Scientist: The target is an EthD domain-containing protein from Actinomycetes, and the site mixes greasy side chains with charged ones. How does a nanobody cover the former without stranding the latter away from water?

The target sequence: MPKLIGLFHRKDGLSAAEFRDYYENHHAPFAMSHFAHLFASYTRNYVDAPYADDGAPSHHDGVDVVTEIVFHDESAMHEMFAMAEQDPSLRGAIAADEAAFMNREANRILLVTDHESSAGPGPAEY

The starting nanobody: QVQLVESGGGLVQPGGSLRLSCAASRSINSHTSAGWYRQAPGKERESVASHLAFDYIQYADSVKGRFTISRDNAKNTVYLQMNSLKPEDTAVYYCTTFGFGDPEDSWGQGTQVTVSS

Folding the sequences together gives this model.
Amino acid sequence: MPKLIGLFHRKDGLSAAEFRDYYENHHAPFAMSHFAHLFASYTRNYVDAPYADDGAPSHHDGVDVVTEIVFHDESAMHEMFAMAEQDPSLRGAIAADEAAFMNREANRILLVTDHESSAGPGPAEY
Amino acid sequence: QVQLVESGGGLVQPGGSLRLSCAASRSINSHTSAGWYRQAPGKERESVASHLAFDYIQYADSVKGRFTISRDNAKNTVYLQMNSLKPEDTAVYYCTTFGFGDPEDSWGQGTQVTVSS
Repeated sequence: MPKLIGLFHRKDGLSAAEFRDYYENHHAPFAMSHFAHLFASYTRNYVDAPYADDGAPSHHDGVDVVTEIVFHDESAMHEMFAMAEQDPSLRGAIAADEAAFMNREANRILLVTDHESSAGPGPAEY
Repeated sequence: QVQLVESGGGLVQPGGSLRLSCAASRSINSHTSAGWYRQAPGKERESVASHLAFDYIQYADSVKGRFTISRDNAKNTVYLQMNSLKPEDTAVYYCTTFGFGDPEDSWGQGTQVTVSS
């Protein structure tokens, strides 16, 4: 199953909480409304460290969120890109929504191959 | 803004070949999509070939088997190899490049391809 990793940075002047709120309540629902049928999973991993605990606006050099998208198959991934190719209005809407909360120039997208180890049985009980 | 400069057009006899080039002012990579479009006089612009992100390639039925899209990311260049050209291929050819969620829908001036005896 193909997997994309997004390494995204918050827009200057946003707190970590404001960034997360926009992503969860606006951008993720927007993406789901167009592409949910193509996704096997859609996960946002917000970076908890090394951010300041007070939530003050900060432009760290680090990544603010690691987004994971797993597609059902290569055909589903290709369809997402074909939809964007065929619909400049959709591309414009995506760009505008990202610009509201992301530093888009810093964003990175990776196609990855994941490898997984089997989980252990857990700590022994006494 | 992306600047796109098409080249390689010209006059060719039926059955001939041309190779179009499109130089992009931004880096292109495996995540960048590119496409070739054409417009004949009095007709609507149509998609000819697309090199979508992660090497997903599509062709219009009218050119399938005759045209090949390719790219050289080191040179920021997209190519269209056109073989077995027909008079119906006569048009101005335009290229585009864009990232997913990128509103770049810029068109260059195009390059004229004329196929005639």

Colleague: That depends on how its side chains fit. Every structure and binding effect we discuss is computed, and none is measured. Numbering runs sequentially along each chain, with no antibody scheme. Each mutant is compared with the parent sequence, the best design so far.

Scientist: What about Y56L in CDR2 with G101I in CDR3?

Colleague: The starting nanobody has no reliable pose, so neither old residue has known partners. The mutant comes out behind in the prediction. Its placement is also uncertain, leaving no contacts to explain why.

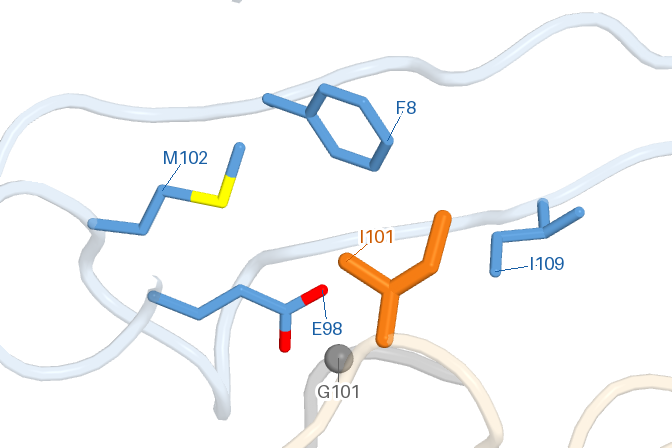
G101I near target F8, E98, M102 and I109, with the old binder laid onto the new pose; close-ups show old side chains gray, new ones orange and target residues blue. Each close-up shows one of several predicted models, with close polar atoms joined by dashes; only those that persist from model to model count as bonds in the text.

Scientist: And H31L, in CDR1?

Colleague: H31 likewise has no assignable partner. Predicted binding is about the same, so the parent sequence stays. L31 does rest against I109 on a target strand, a natural hydrophobic pairing, but apparently not enough by itself.

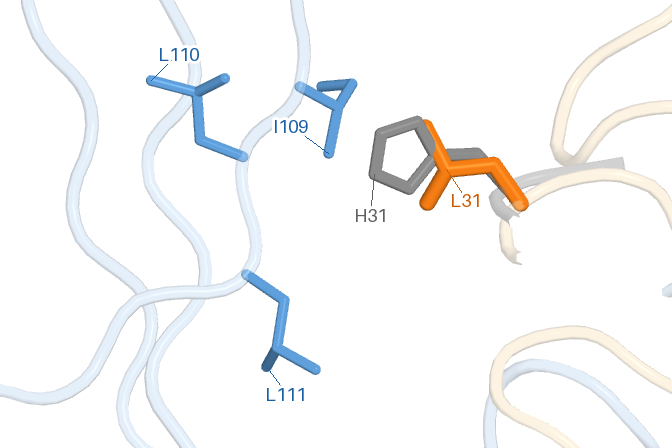
H31L with target I109, L110 and L111.

Scientist: Suppose H31L comes with Q58K in CDR2?

Colleague: Again, the starting pose is too uncertain to give the old contacts. This mutant is a better predicted binder and becomes the parent sequence. L31 meets target I109, and K58 forms a salt bridge with target E85. Since H31L alone changes little, the lysine probably makes the difference, at least alongside L31.

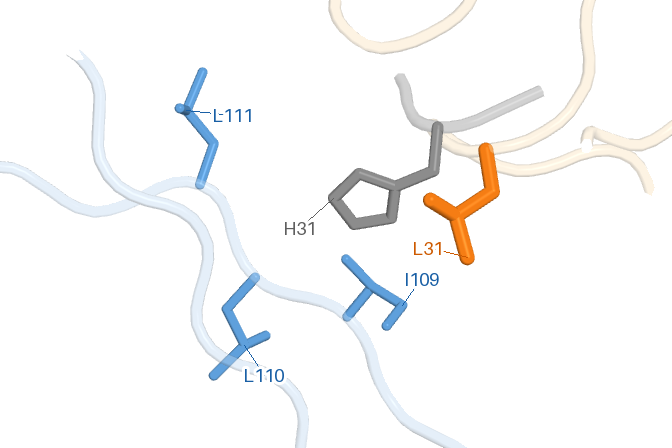
H31L in the double mutant, with target I109, L110 and L111.

Scientist: What happens with K58Y and F100M?

Colleague: K58 holds that salt bridge, while F100 in CDR3 nestles among the target's F35, M80, F81, A84 and I94. Predicted binding is weaker, and the pose becomes unreliable. Losing the charge or the aromatic ring could each be responsible.

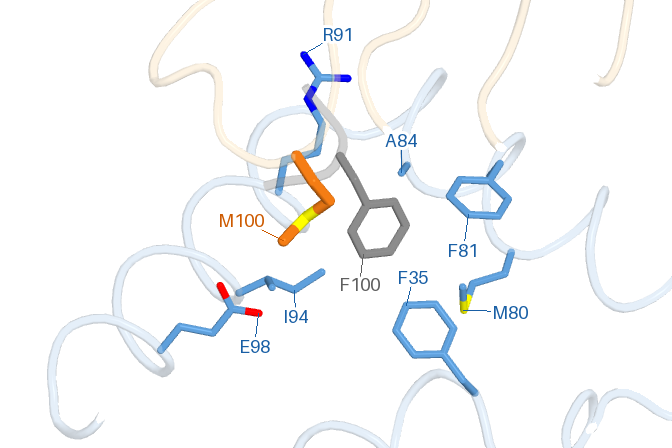
F100M laid onto the earlier pose, with target F35, M80, F81, A84 and I94.

Scientist: How does G101S fare?

Colleague: G101 only grazes the target's R91, A95 and R104. The mutant comes out ahead in the prediction, and S101 is carried forward. It sits against target I94 and hydrogen-bonds to target E98 and R104, with a backbone hydrogen bond to R104 too. A small hydroxyl seems well suited to this charged edge of the hydrophobic patch.

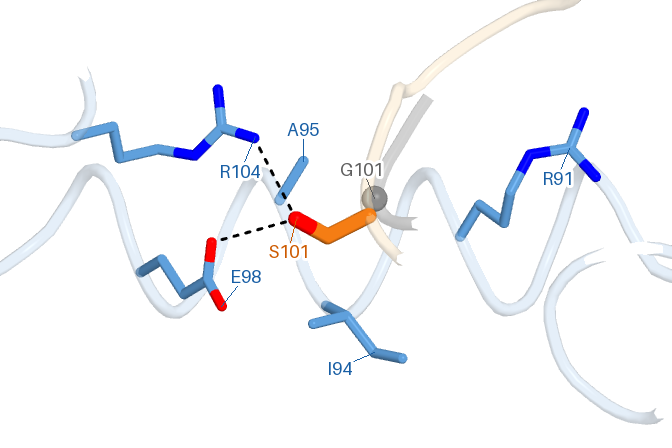
G101S with target R91, I94, A95, E98 and R104.

Scientist: And F98W together with F100P?

Colleague: The binder's F98, in CDR3, lies against target E85 and R91, and F100 occupies the hydrophobic patch. This is expected to be a weaker binder, with no dependable pose. Proline would cover less of the patch and constrain the backbone, though the larger tryptophan may share the blame.

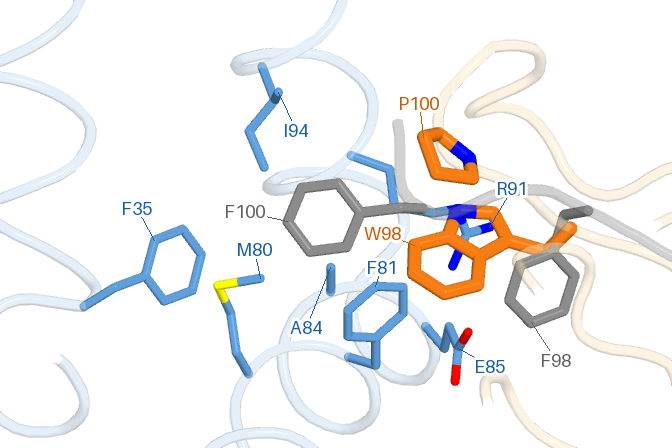
F98W and F100P laid onto the earlier pose, with target F35, M80, F81, E85, R91 and I94.

Scientist: What does D105S do?

Colleague: D105, in CDR3, makes a salt bridge with target R91. The mutant is a poorer predicted binder. S105 finds no stable partner, and the pose shifts: binder Y37 gains packing and a hydrogen bond with target E85, and F98 reaches target A84, but S101 loses its hold on target I94 and R104. The charge pair probably helps keep the loop in register.

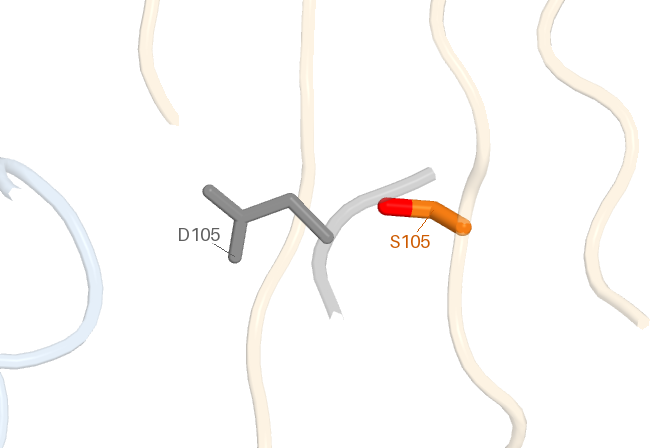
D105S with the old binder laid onto the new pose and no target residue near enough to draw.

Scientist: What about F100K?

Colleague: It replaces the ring lying among target F35, M80, F81, A84 and I94. Predicted binding is far weaker, and no trustworthy pose remains. This mutation stands alone, so the position clearly matters. Burying a charge among those nonpolar residues is the likely cost, on top of losing the ring.

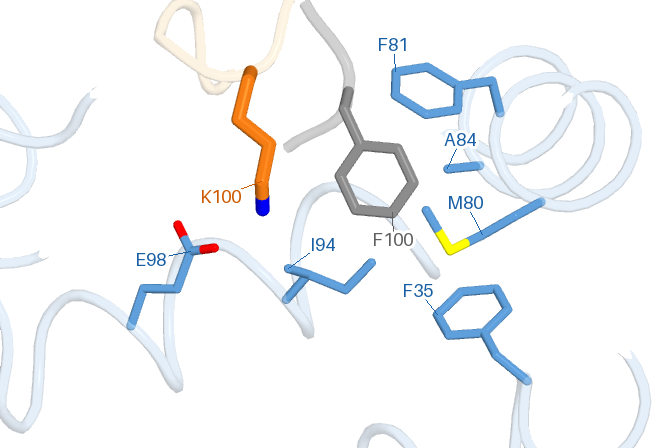
F100K laid onto the earlier pose, with target F35, M80, F81, A84, I94 and E98.

Scientist: And methionines, through F54M and F98M?

Colleague: F54 in CDR2 touches the target's L4, M77, H78, F81 and L111, while F98 touches its E85 and R91. The mutant falls behind in the prediction. M98 keeps the same partners, but M54 loses target L4 and F81. A broad ring may fill that space better, although neither mutation is isolated.

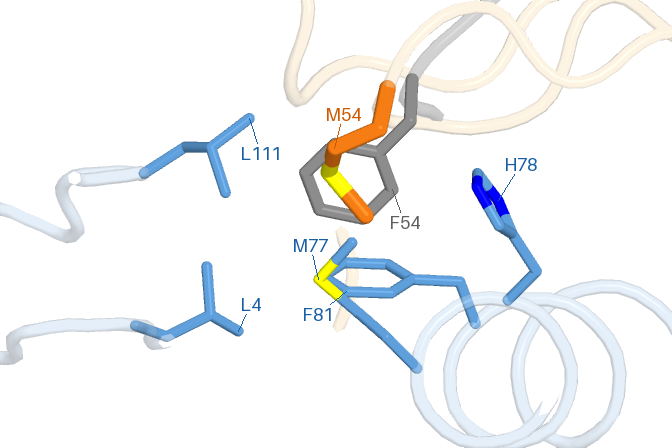
F54M with target L4, M77, H78, F81 and L111.

Scientist: How about A53Y?

Colleague: A53, in CDR2, rests on target F81. With tyrosine, the nanobody is expected to be a weaker binder. Y53 still touches F81 and gains no other partner, so its bulk may simply be hard to accommodate.

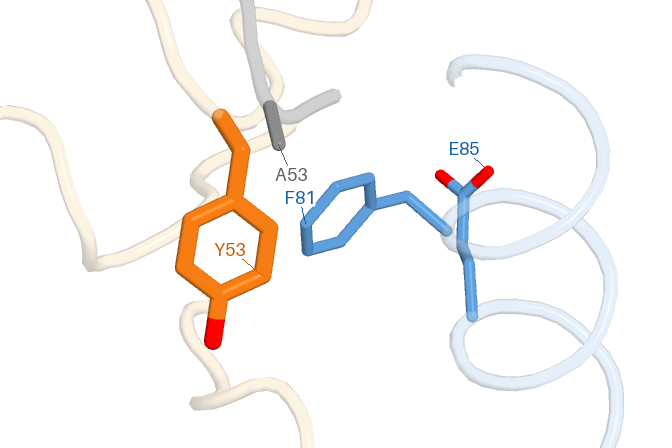
A53Y with target F81 and E85.

Scientist: And A53P?

Colleague: Starting from the same alanine against target F81, this mutant comes out far ahead in the prediction and becomes the parent sequence. P53 also touches F81, so the contacts don't explain the gain. Proline is compact and restricts the backbone, and may hold CDR2 in a shape that fits.

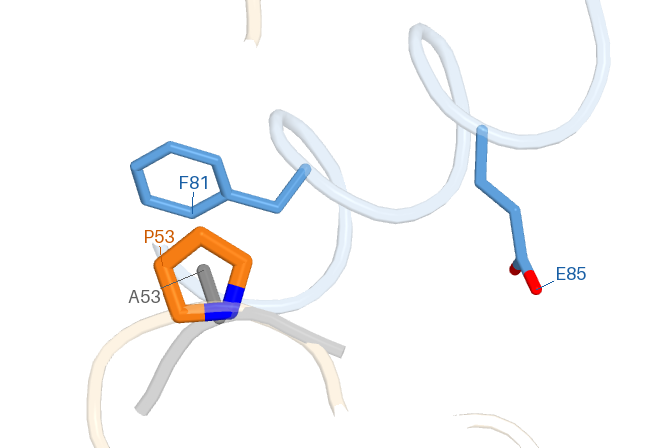
A53P with target F81 and E85.

Scientist: What follows from S50R with F98W?

Colleague: S50, in CDR2, hydrogen-bonds to target E85, and F98 lies against target E85 and R91. Predicted binding is weaker. R50 packs against E85 and forms a salt bridge with it, while W98 keeps the old partners. Two larger side chains may crowd that glutamate; a new salt bridge is no guarantee of improvement.

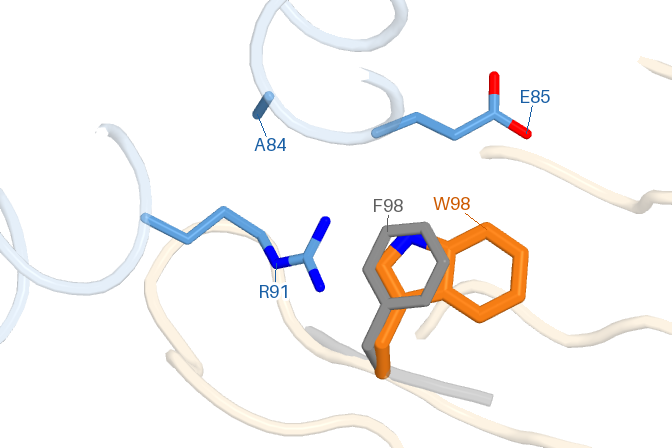
F98W with target A84, E85 and R91.

Scientist: What about S33T in CDR1 with F98H?

Colleague: S33 has no consistent target contact, and F98 sits against target E85 and R91. The mutant comes out about level in the prediction, and the parent sequence stays. T33 just brushes E85, and H98 keeps phenylalanine's partners, suggesting that a smaller, polar ring is tolerated.

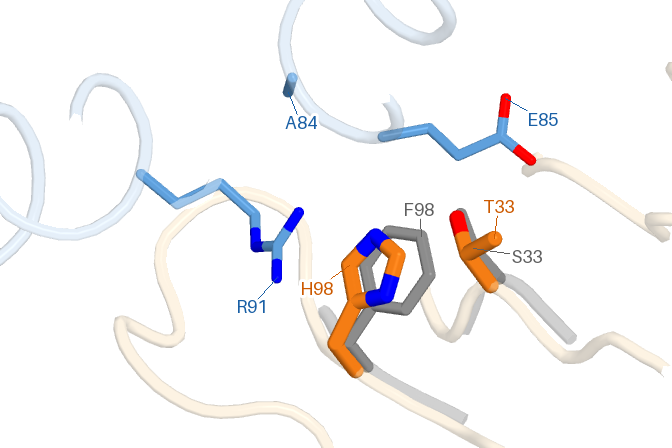
F98H and S33T with target A84, E85 and R91.

Scientist: And F98H with G99Y?

Colleague: Beside F98 and its contacts with target E85 and R91, G99 only skims R91. This is a poorer predicted binder. H98 and Y99 keep those same contacts. Elsewhere, binder D102 gains a salt bridge to target R104, and P103 meets target G92. But S50 and K58 lose their bonds to target E85, and F100 leaves target F35. Those losses plausibly outweigh the gains.

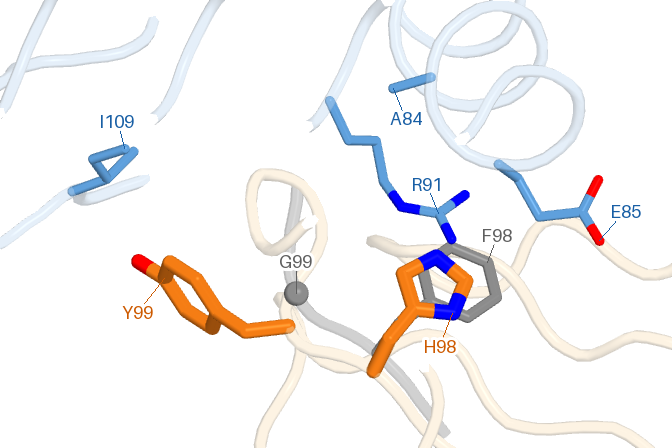
F98H and G99Y with target A84, E85, R91 and I109.

Scientist: Suppose G99Y is paired with F100W?

Colleague: G99 skims target R91, and F100 fills the hydrophobic patch. Predicted binding is stronger, and both mutations are kept. Y99 lightly touches target R91, R104 and I109. W100 covers target M80, F81, A84 and I94, though not F35. The new D102 and P103 contacts appear again, while F54 loses target M77 and S101 loses its hydrogen bond to target E98. The bonds to E85 survive this time, which may matter, but neither mutation can take sole credit.

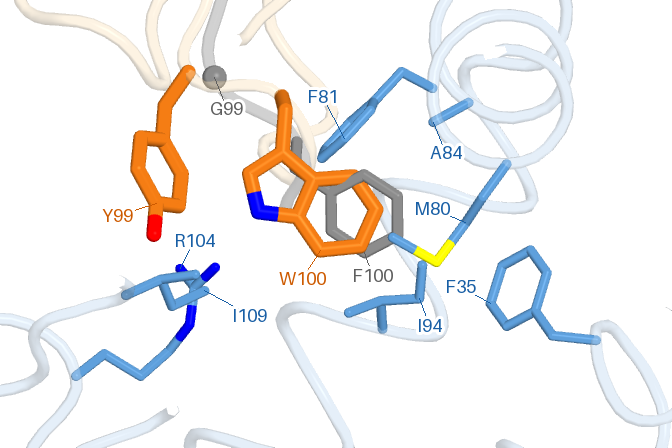
G99Y and F100W with target F35, M80, F81, A84, I94, R104 and I109.

Scientist: What do L31M and P53R do?

Colleague: L31 touches target I109, and P53 touches target F81. The mutant comes out far behind in the prediction. Both contacts persist, M31 also reaches F81, and P103 gains target A95. However, binder L52 loses target F81 and A82, and K58 loses its salt bridge. Swapping proline for long, flexible arginine may unsettle CDR2, though methionine could contribute.

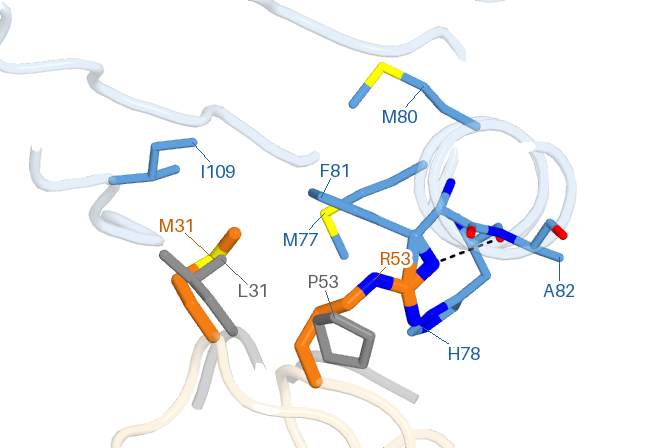
L31M and P53R with target M77, H78, M80, F81, A82 and I109.

Scientist: And F98H by itself?

Colleague: F98 still lies against target E85 and R91. Predicted binding is essentially unchanged, so the mutation isn't kept. H98 has the same partners, while L52 slips off target F81. Histidine seems an even trade here.

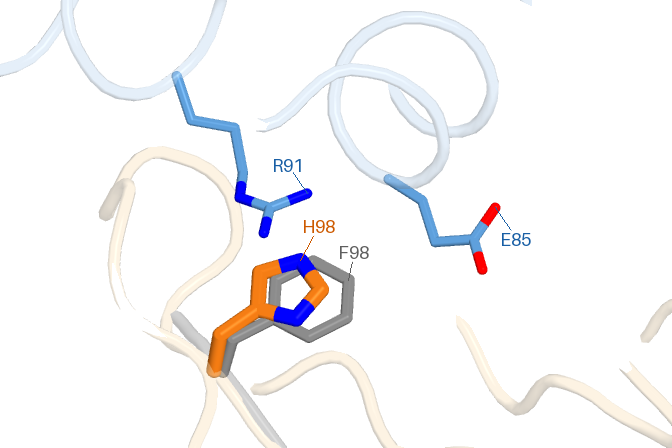
F98H with target E85 and R91.

Scientist: What about S33T with F98H on the present parent sequence?

Colleague: S33 lacks a lasting partner, and F98 has target E85 and R91. This time the mutant is expected to be a stronger binder, and both mutations stay. T33 only brushes E85, but H98 now adds a hydrogen bond to R91. Since F98H alone makes little difference, threonine may help position the histidine. The pair was level before Y99 and W100 arrived, so its benefit appears to depend on them.

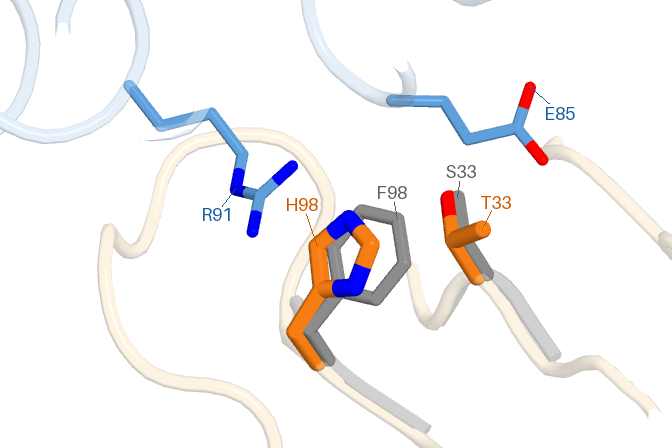
F98H and S33T with target E85 and R91.

Scientist: Which design is best overall?

Colleague: That one, carrying H31L, S33T, A53P, Q58K, F98H, G99Y, F100W and G101S. It is a far better predicted binder than the start, and its interface is modelled with confidence.

Its sequence: QVQLVESGGGLVQPGGSLRLSCAASRSINSLTTAGWYRQAPGKERESVASHLPFDYIKYADSVKGRFTISRDNAKNTVYLQMNSLKPEDTAVYYCTTHYWSDPEDSWGQGTQVTVSS

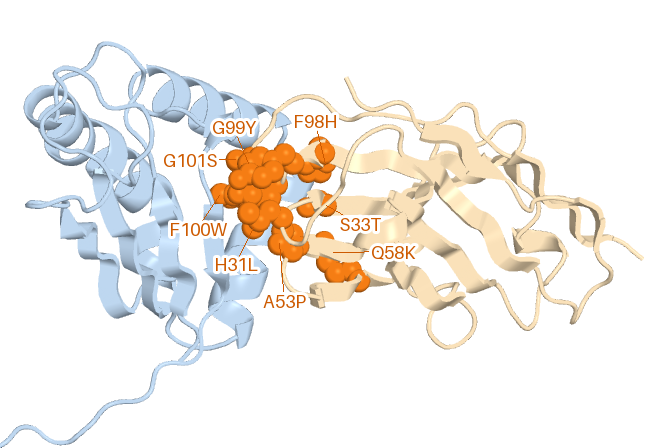
The final complex, with the target pale blue, the binder pale orange and side chains that differ from the start as orange spheres.

Scientist: So what does this target want from a binder?

Colleague: The predictions favor hydrophobic cover around target F81: a large aromatic at binder position 100, with L52, a compact P53 and the F54 ring, which extends to target L4 and L111. On the flanks, L31 meets target I109 and Y56 meets target H78.

They also favor partners for the surrounding charges. Target E85 takes a hydroxyl from S50 and a positive charge from K58. Target R91 takes the negative D105 and a hydrogen bond from H98, and target R104 pairs with S101 and D102. Y99 and T33 make only light contact and are supported only in combination.

They disfavor lysine at 100, bulky side chains at 53 and removing the charge at 105. Mutants that give up the ring at 54 or 100, or enlarge 98 to tryptophan, also fall behind in the prediction, though always with a second mutation. Above all, avoid gaining a new contact at the expense of the hydrophobic patch or the bonds to target E85 and R91.